Side-chain swaps in a nanobody against 6-carboxy-5,6,7,8-tetrahydropterin synthase

The target is bacterial 6-carboxy-5,6,7,8-tetrahydropterin synthase: MPSRMTCRQVQSQRATSRGGGRVMGAGYAAPMPSQPSSQSTRHSVTVERQRLRFAAGHFATFADELEPIHGHNYDVFVEVVGPLTDESWVIDFSLLKRLTREVCETLDHKFLLQMDSRALTITDDDTHYLIQYQDELSYRLPKHDVAALPIDNSTAERLSQYIAGQLIEALQLSGPQGLARLRVGVEEMPGQAAWFETDL

The starting nanobody, numbered sequentially rather than by an antibody scheme: EVQLVESGGGVVQPGGSLRLSCAASGFSIENFNLAWYRQAAGIERELIASISFTGGTKYVDSVKGRFTISRDNSENTMYLQMNSLRAEDTGLYYCAREDFLLKEFAYWGQGTLVTVSS

The predicted pose of the binder on its target:
């Protein structure tokens, strides 16, 4: 195996459950007789809003049409499901917020370029991406202004999946053991969010 | 507990075909960029094909048109279809997964040997 960045344990500042309104143990269930394995009680932690956002430009393709270049303020929502630690928390809220903000910062003030687009031909030189649409050079963007993403379209759905991948790596390095599930939401307009979720 | 296990290697005549498989566990391949690397004797591993989590593929010039990378998300398995094999394709073939934070391929299988006999 080639070298890999060393995993570091994150500082163990743990957020306790916030208490109010949740029934601790509401997810407890006896092992179901019809299953070969049992499910333990699962708890979840959500971070959202304030400072968990990025502003970015993009264009998507719909029905083979390239939309005009424009931008959004994207809000990001993250939910993590997992067992409680010995101190009765899933993951430190501050840690999860910091990891999410760091991912957002890689996209913030960037043009989100779908490098795997079937509708665009993207080449580069030393300093710029050259973007052709319908065999004409349509855009020339400085590389330092671009987040070159391995996505086929810059939709909220694909961004949520991309961000989830980034968070999975960050949680493997810095998060607690045994986390069970990750959900990531990306909202490009108020009240309209796309979600991606996966087992950990 | 990220694991990648290659299979499908063997001995084949020049001009023949092989299909390699890379079974993944400990993660869902649909969320990550994957690649095949090849290592001939005495040479460093070289990237030969990659597939992004959205399905975009890239190939080095020496295999374009002959090799096809693909995946089946429901089986959590990546494939490499190798056609028109040549003697210089002989080597140990590895599947790999990208670490999104490092932006490099950091998780590897054990490799499967492909021998193109004269």
């Amino acid at each position: 195996m080639p070298s890999r960045m060393t995993c570091r344990q994150v500082q163990s500042q743990r957020a306790t459950s916030r208490g109010g309104g949740r029934v601790m143990g509401a997810g407890y269930a006896a092992p179901m007789p019809s299953q070969p394995s049992s499910q333990s009680t699962r708890h979840s932690v959500t971070v959202e809003r304030q400072r968990l956002r990025f502003a970015a430009g993009h264009f998507a393709t719909f029905a083979d049409e390239l939309e005009p270049i424009h931008g959004h303020n994207y809000d990001v929502f993250v939910e993590v499901v997992g067992p409680l630690t010995d101190e009765s928390w899933v993951i430190d809220f501050s840690l999860l917020k910091r990891l999410t903000r760091e991912v957002c910062e890689t996209l913030d003030h960037k043009f989100l370029l779908q490098m795997d687009s079937r509708a665009l031909t993207i080449t580069d030189d030393d300093t710029h991406y050259l973007i052709q649409y319908q065999d004409e050079l349509s855009y020339r963007l400085p590389k330092h202004d671009v987040a070159a993403l391995p996505i086929d379209n810059s939709t909220a759905e694909r961004l949520s999946q991309y961000i989830a991948g980034q968070l999975i790596e960050a949680l493997q390095l810095s998060g607690p053991q045994g986390l069970a599930r990750l959900r990531v939401g990306v909202e490009e307009m108020p009240g309209q969010a796309a979600w991606f979720e996966t087992d950990l | 507990e990220v694991q990648l296990v290659e299979s499908g290697g063997g001995v084949v005549q020049p001009g023949g075909s092989l299909r390699l498989s890379c079974a993944a566990s400990g993660f869902s391949i649909e969320n990550f960029n994957l690649a095949w690397y090849r290592q001939a004797a005495g040479i460093e591993r070289e990237l030969i094909a990659s597939i992004s989590f959205t399905g975009g593929t890239k190939y080095v010039d020496s295999v374009k048109g002959r090799f096809t990378i693909s995946r089946d998300n429901s089986e959590n398995t990546m494939y490499l279809q190798m056609n028109s094999l040549r003697a210089e394709d002989t080597g140990l073939y590895y599947c790999a997964r990208e670490d999104f934070l490092l932006k490099e391929f950091a998780y590897w299988g054990q490799g499967t040997l492909v021998t193109v006999s004269s």

Every structure and outcome here is a computed prediction, with nothing measured in a lab.

1. What happens when the binder takes T54S in CDR2 and F100P in CDR3? The variant is predicted to bind far better and becomes the incumbent, the design that further swaps build on. Serine, a methyl group smaller than threonine, keeps the hydrogen bonds to target D116 and the D152 backbone, gives up contact with R158, and adds a bond to the P150 backbone. F100 lay against target G165 and Q166, whereas proline rests on Q166 and E169 and hydrogen-bonds to Q166 through its backbone. The pose shifts, bringing binder L101 against target Q166 and binder Y107 against target E169. Smaller residues may let both loops settle closer, though neither swap can be credited alone.

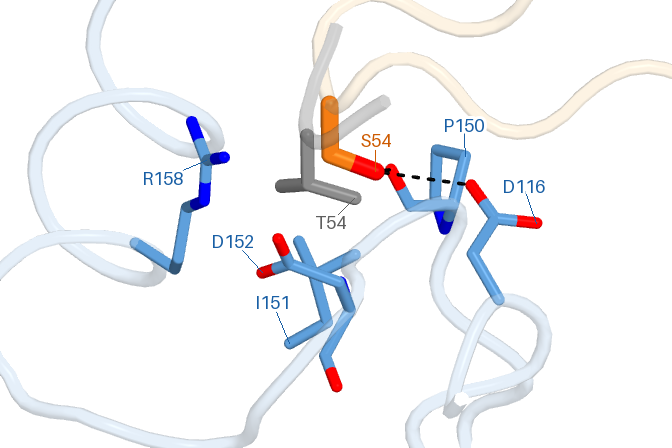
T54S beside target D116, P150, I151, D152 and R158, with the old side chain gray, the new one orange and the target's residues blue. Only one of the repeated predictions is pictured each time, with dashes for its possible hydrogen bonds; a bond that most other predictions lack is treated as absent in the text.

2. How does the incumbent respond to F32M in CDR1 with L101T in CDR3? This variant is predicted to bind far worse. The F32 ring touched target I168, and L101 lay along the target helix at Q166, E169 and A170. Neither flexible methionine nor short, polar threonine holds a lasting contact. The binder shifts, and its N31 loses target I168 and T198. Lost nonpolar packing is a likely cause, with each swap's share unknown.

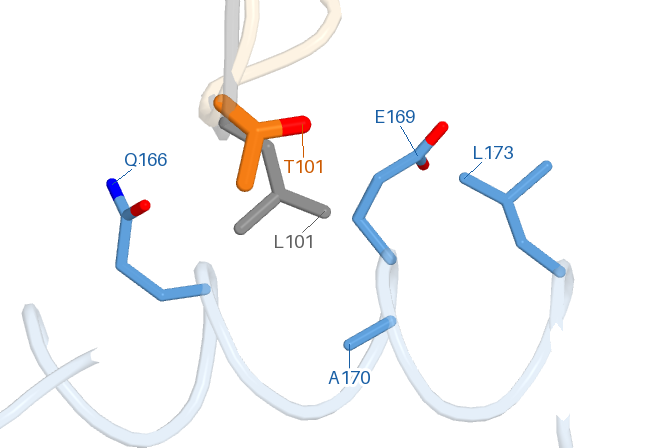
L101T with target Q166, E169, A170 and L173.

3. What about N31F in CDR1 together with P100F? The pair is computed to be strongly unfavorable, and the binder can no longer be placed reliably. In the incumbent, N31 touches target I168 and F196 and hydrogen-bonds to T198, a bond that a phenylalanine side chain cannot make. P100F removes the proline from target Q166 and E169. Either ring may be too bulky, but there are no dependable new contacts to check.

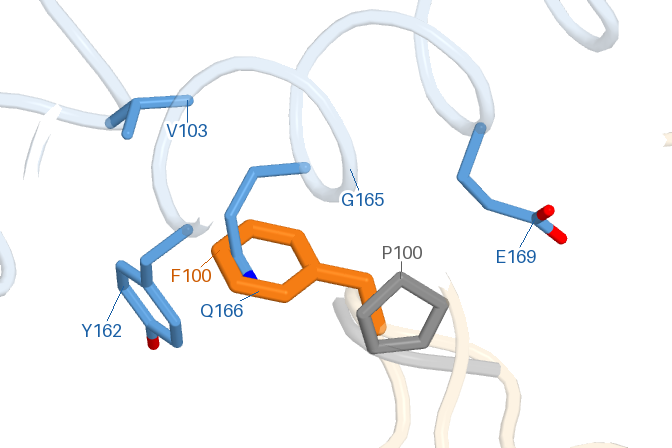
P100F, with the variant laid onto the incumbent's pose, near target Y162, G165, Q166 and E169.

4. How does P100H fare by itself? It is predicted to bind far worse. Histidine touches target G165, Q166 and E169 and still hydrogen-bonds to Q166, although proline's backbone bond is gone. Next door, however, binder L101 loses target Q166 and A170. Proline's compact, rigid ring may therefore matter for shaping the loop and seating its neighbor.

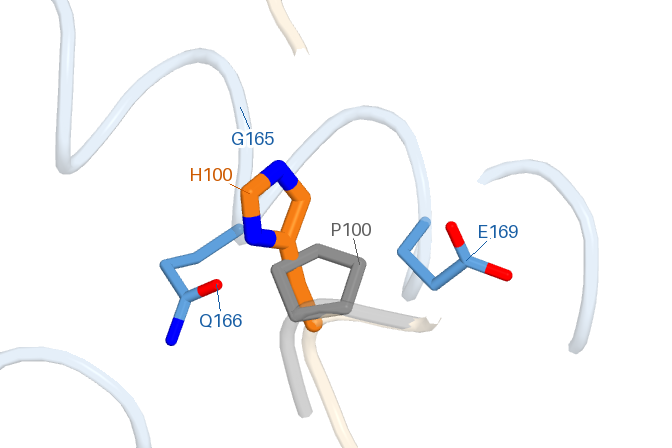
P100H against target G165, Q166 and E169.

5. What follows from D99F and L101R, both in CDR3? Together they are computed to be highly unfavorable. Phenylalanine removes a negative charge beside target E169 while still touching it. Arginine forms a salt bridge with target E102 and a backbone hydrogen bond to E169, but lacks leucine's contacts with Q166 and A170. As the pose moves, binder R97 loses its salt bridge to target E169, and binder Y107 its hydrogen bond to the same residue. The gains apparently do not repay this disruption.

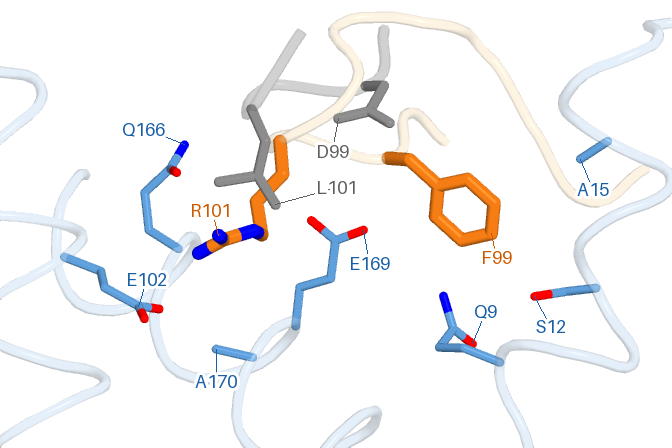
L101R and D99F among target residues including E102, Q166, E169 and A170.

6. What does N33L do in CDR1? The variant is predicted to bind much worse. Asparagine rested against target P150, while leucine, though similar in size and more hydrophobic, finds no stable partner. The binder moves, and its S54 loses the hydrogen bond to the target's P150 backbone. This suggests that N33 helps align CDR2 with that target loop.

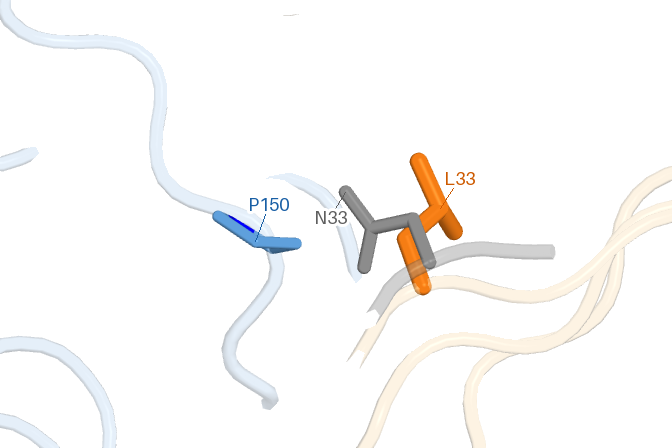
N33L next to target P150.

7. How does D99N in CDR3 compare with the incumbent? It is predicted to bind better, and is carried forward with T54S and F100P as the new incumbent. Aspartate held a negative charge close to target E169. Asparagine has nearly the same shape but is neutral and donates a hydrogen bond to that glutamate, so trading repulsion for attraction is the likely benefit. The pose also adjusts: binder N31 gives up its bond to target T198, bonds to the Q161 backbone and touches G165.

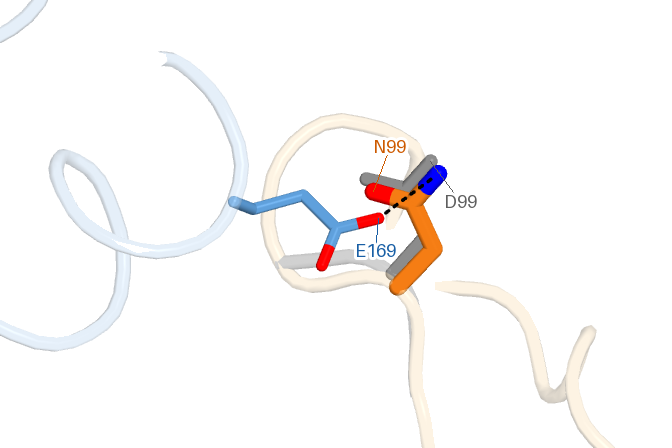
D99N next to target E169.

8. What if the same position carries a positive charge, through N99R? The swap is computed to be strongly unfavorable. Arginine replaces asparagine's hydrogen bond with a salt bridge to target E169. Meanwhile, binder P100 loses its backbone bond to target Q166, and binder Y107 no longer leans on E169. The long side chain probably disturbs its neighbors by more than the charge pairing is worth.

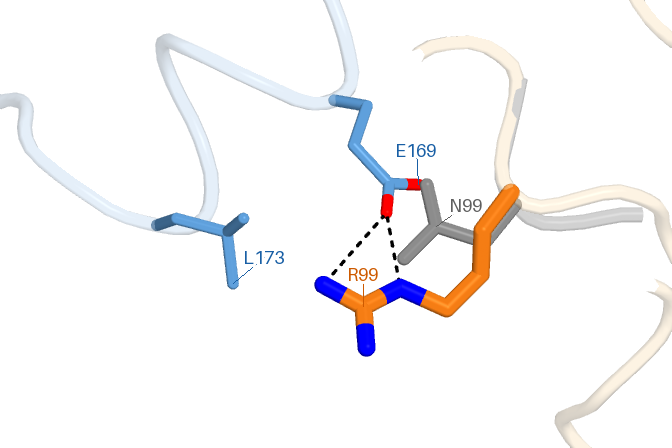
N99R with target E169 and L173.

9. Where do N33W in CDR1 and R97K in CDR3 lead? They give a variant predicted to bind far worse, with no trustworthy placement on the target. N33 sat against target P150, and R97 formed a salt bridge with target E169. Tryptophan may be too large for its spot, and lysine keeps the charge but lacks arginine's reach and flat bonding group. Either could be responsible.

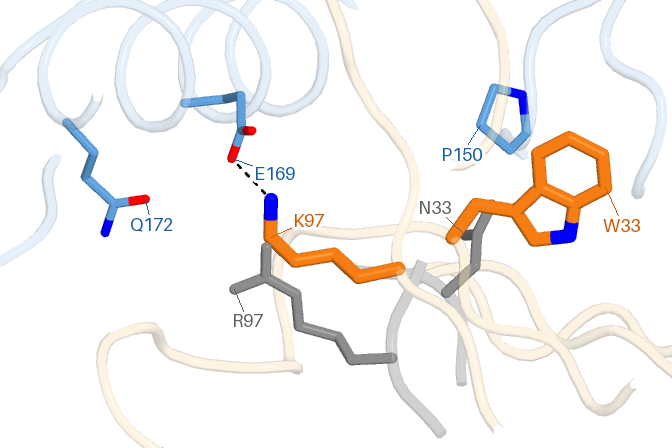
N33W and R97K with target P150, E169 and Q172.

10. What is the effect of E30Y in CDR1 plus S54L in CDR2? It is computed to be very unfavorable, and the binding geometry becomes uncertain. E30 touched target F196 and hydrogen-bonded to T198 and, through its own backbone, to Q161. S54 nestled among target D116, P150, I151 and D152. Leucine brings bulk and no hydroxyl to that largely polar site, a plausible cost that cannot be separated from the tyrosine's effect.

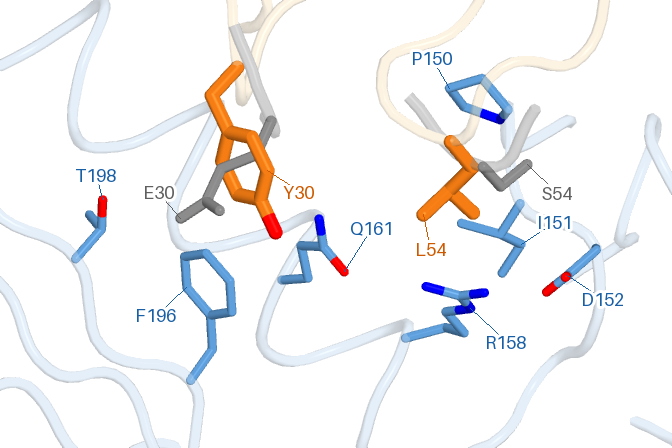
S54L and E30Y with target residues including P150, D152, Q161, F196 and T198.

11. How do the adjacent CDR2 swaps S52L and F53V turn out? The variant is predicted to bind far worse, and its position on the target is unresolved. S52 hydrogen-bonded to target D116, while the F53 ring spanned target P150, I151, Q161 and Y162. Leucine's side chain cannot make that bond, and valine is probably too short to bridge loop and helix, so both may contribute.

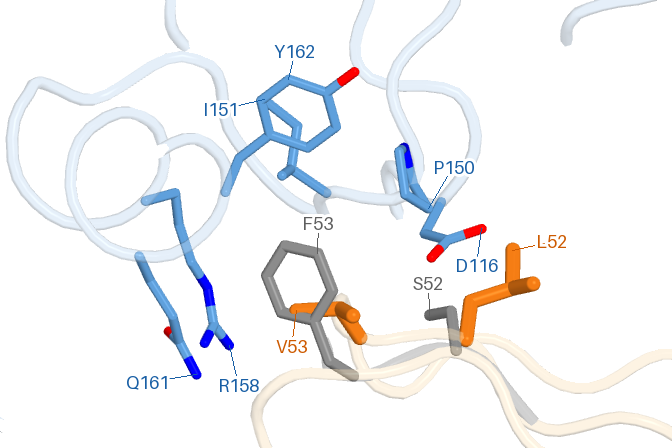
F53V and S52L, with the variant laid onto the incumbent's pose, near target D116, P150, I151, Q161 and Y162.

12. What comes of pairing N31D with S54T? The combination is computed to be strongly unfavorable, leaving no reliable pose. N31 bonded to the target's Q161 backbone and touched G165, I168 and F196, a setting that may suit a neutral amide better than a charge. Threonine restores a methyl group where S54 meets target D116 and the P150 loop. The starting design docked with T54, which casts some suspicion on N31D without isolating it.

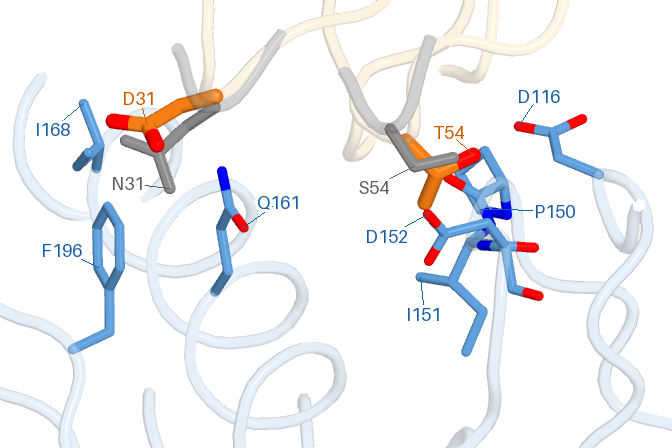
N31D and S54T, with the variant laid onto the incumbent's pose, near target D116, P150, D152, Q161, I168 and F196.

13. And N31H with S54E, at those same positions? This variant is also predicted to bind far worse and cannot be positioned with confidence. Glutamate would put a long, acidic side chain where serine meets target D116 and D152, inviting repulsion. Histidine may fit poorly where asparagine bonded to the target's Q161 backbone. Both explanations rest on the incumbent's contacts alone.

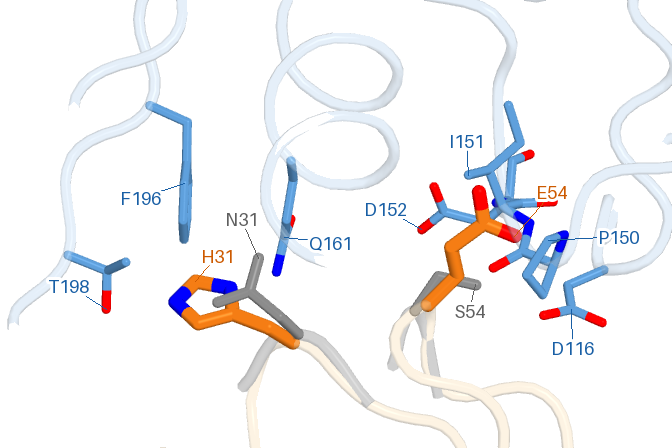
N31H and S54E, with the variant laid onto the incumbent's pose, near target D116, D152, Q161, F196 and T198.

14. What does P100S do in CDR3? The variant is predicted to bind worse, though the drop is smaller than with histidine. Serine hydrogen-bonds to the target's G165 backbone and, through its own backbone, to Q166 and E169, but it lacks proline's close packing against those last residues. The added bonds seem not to make up for the ring's fit and rigidity.

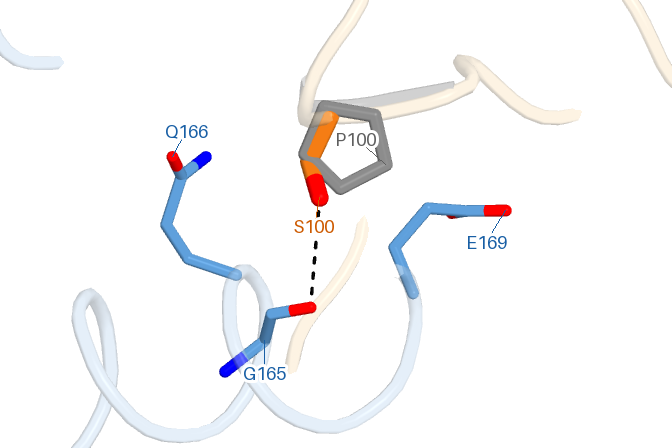
P100S against target G165, Q166 and E169.

15. How does CDR3 respond to R97H with N99V? The swaps are computed to be highly unfavorable, and no dependable pose emerges. Both original residues engage target E169, R97 by a salt bridge and N99 by a hydrogen bond. Histidine is shorter than arginine and mostly uncharged, and valine's side chain cannot hydrogen-bond, so the pair probably strips that glutamate of partners.

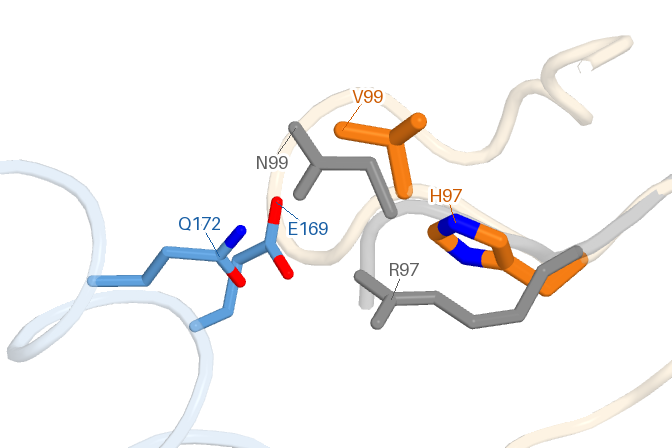
N99V and R97H, with the variant laid onto the incumbent's pose, near target E169 and Q172.

The best design overall is variant 7, which carries T54S, D99N and F100P. Its interface is modelled with confidence, and it is predicted to bind far better than the start.

Its sequence is: EVQLVESGGGVVQPGGSLRLSCAASGFSIENFNLAWYRQAAGIERELIASISFSGGTKYVDSVKGRFTISRDNSENTMYLQMNSLRAEDTGLYYCARENPLLKEFAYWGQGTLVTVSS

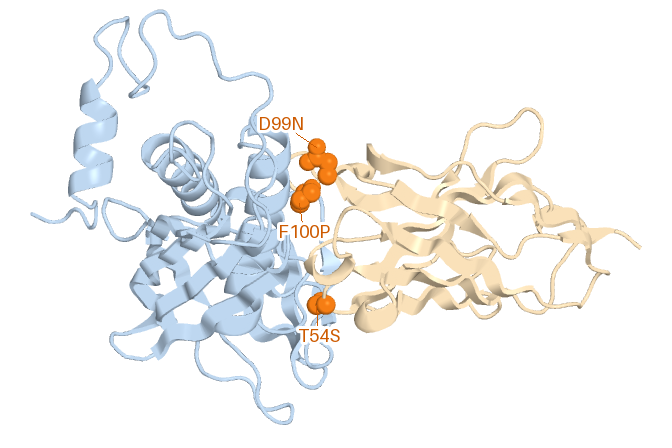
The whole final complex, with the target pale blue, the binder pale orange and the side chains that differ from the start as orange spheres.

Along the target helix bearing Q166 and E169, the predictions favor a CDR3 that surrounds E169 with partners: positive R97, neutral N99 and the hydrogen-bonding Y107. Beside them, they favor rigid P100 and nonpolar L101 lying against the helix.

At target D116 and the loop from P150 to D152, they favor small hydroxyl side chains at binder positions 52 and 54, aromatic F53 reaching across to the helix, and N33 against P150. Binder E30, N31 and F32 cover the patch formed by target Q161, I168, F196 and T198. Single swaps support the preferences at binder positions 33, 99 and 100, while the rest are inferred from paired swaps or modelled contacts.

The predictions disfavor an acidic or long side chain at binder position 99, replacing proline at 100, leucine at 33 and, less certainly, extra bulk or charge at 31 and 54. A new salt bridge or hydrogen bond is not expected to help when it costs the neighboring residues their hold on the target.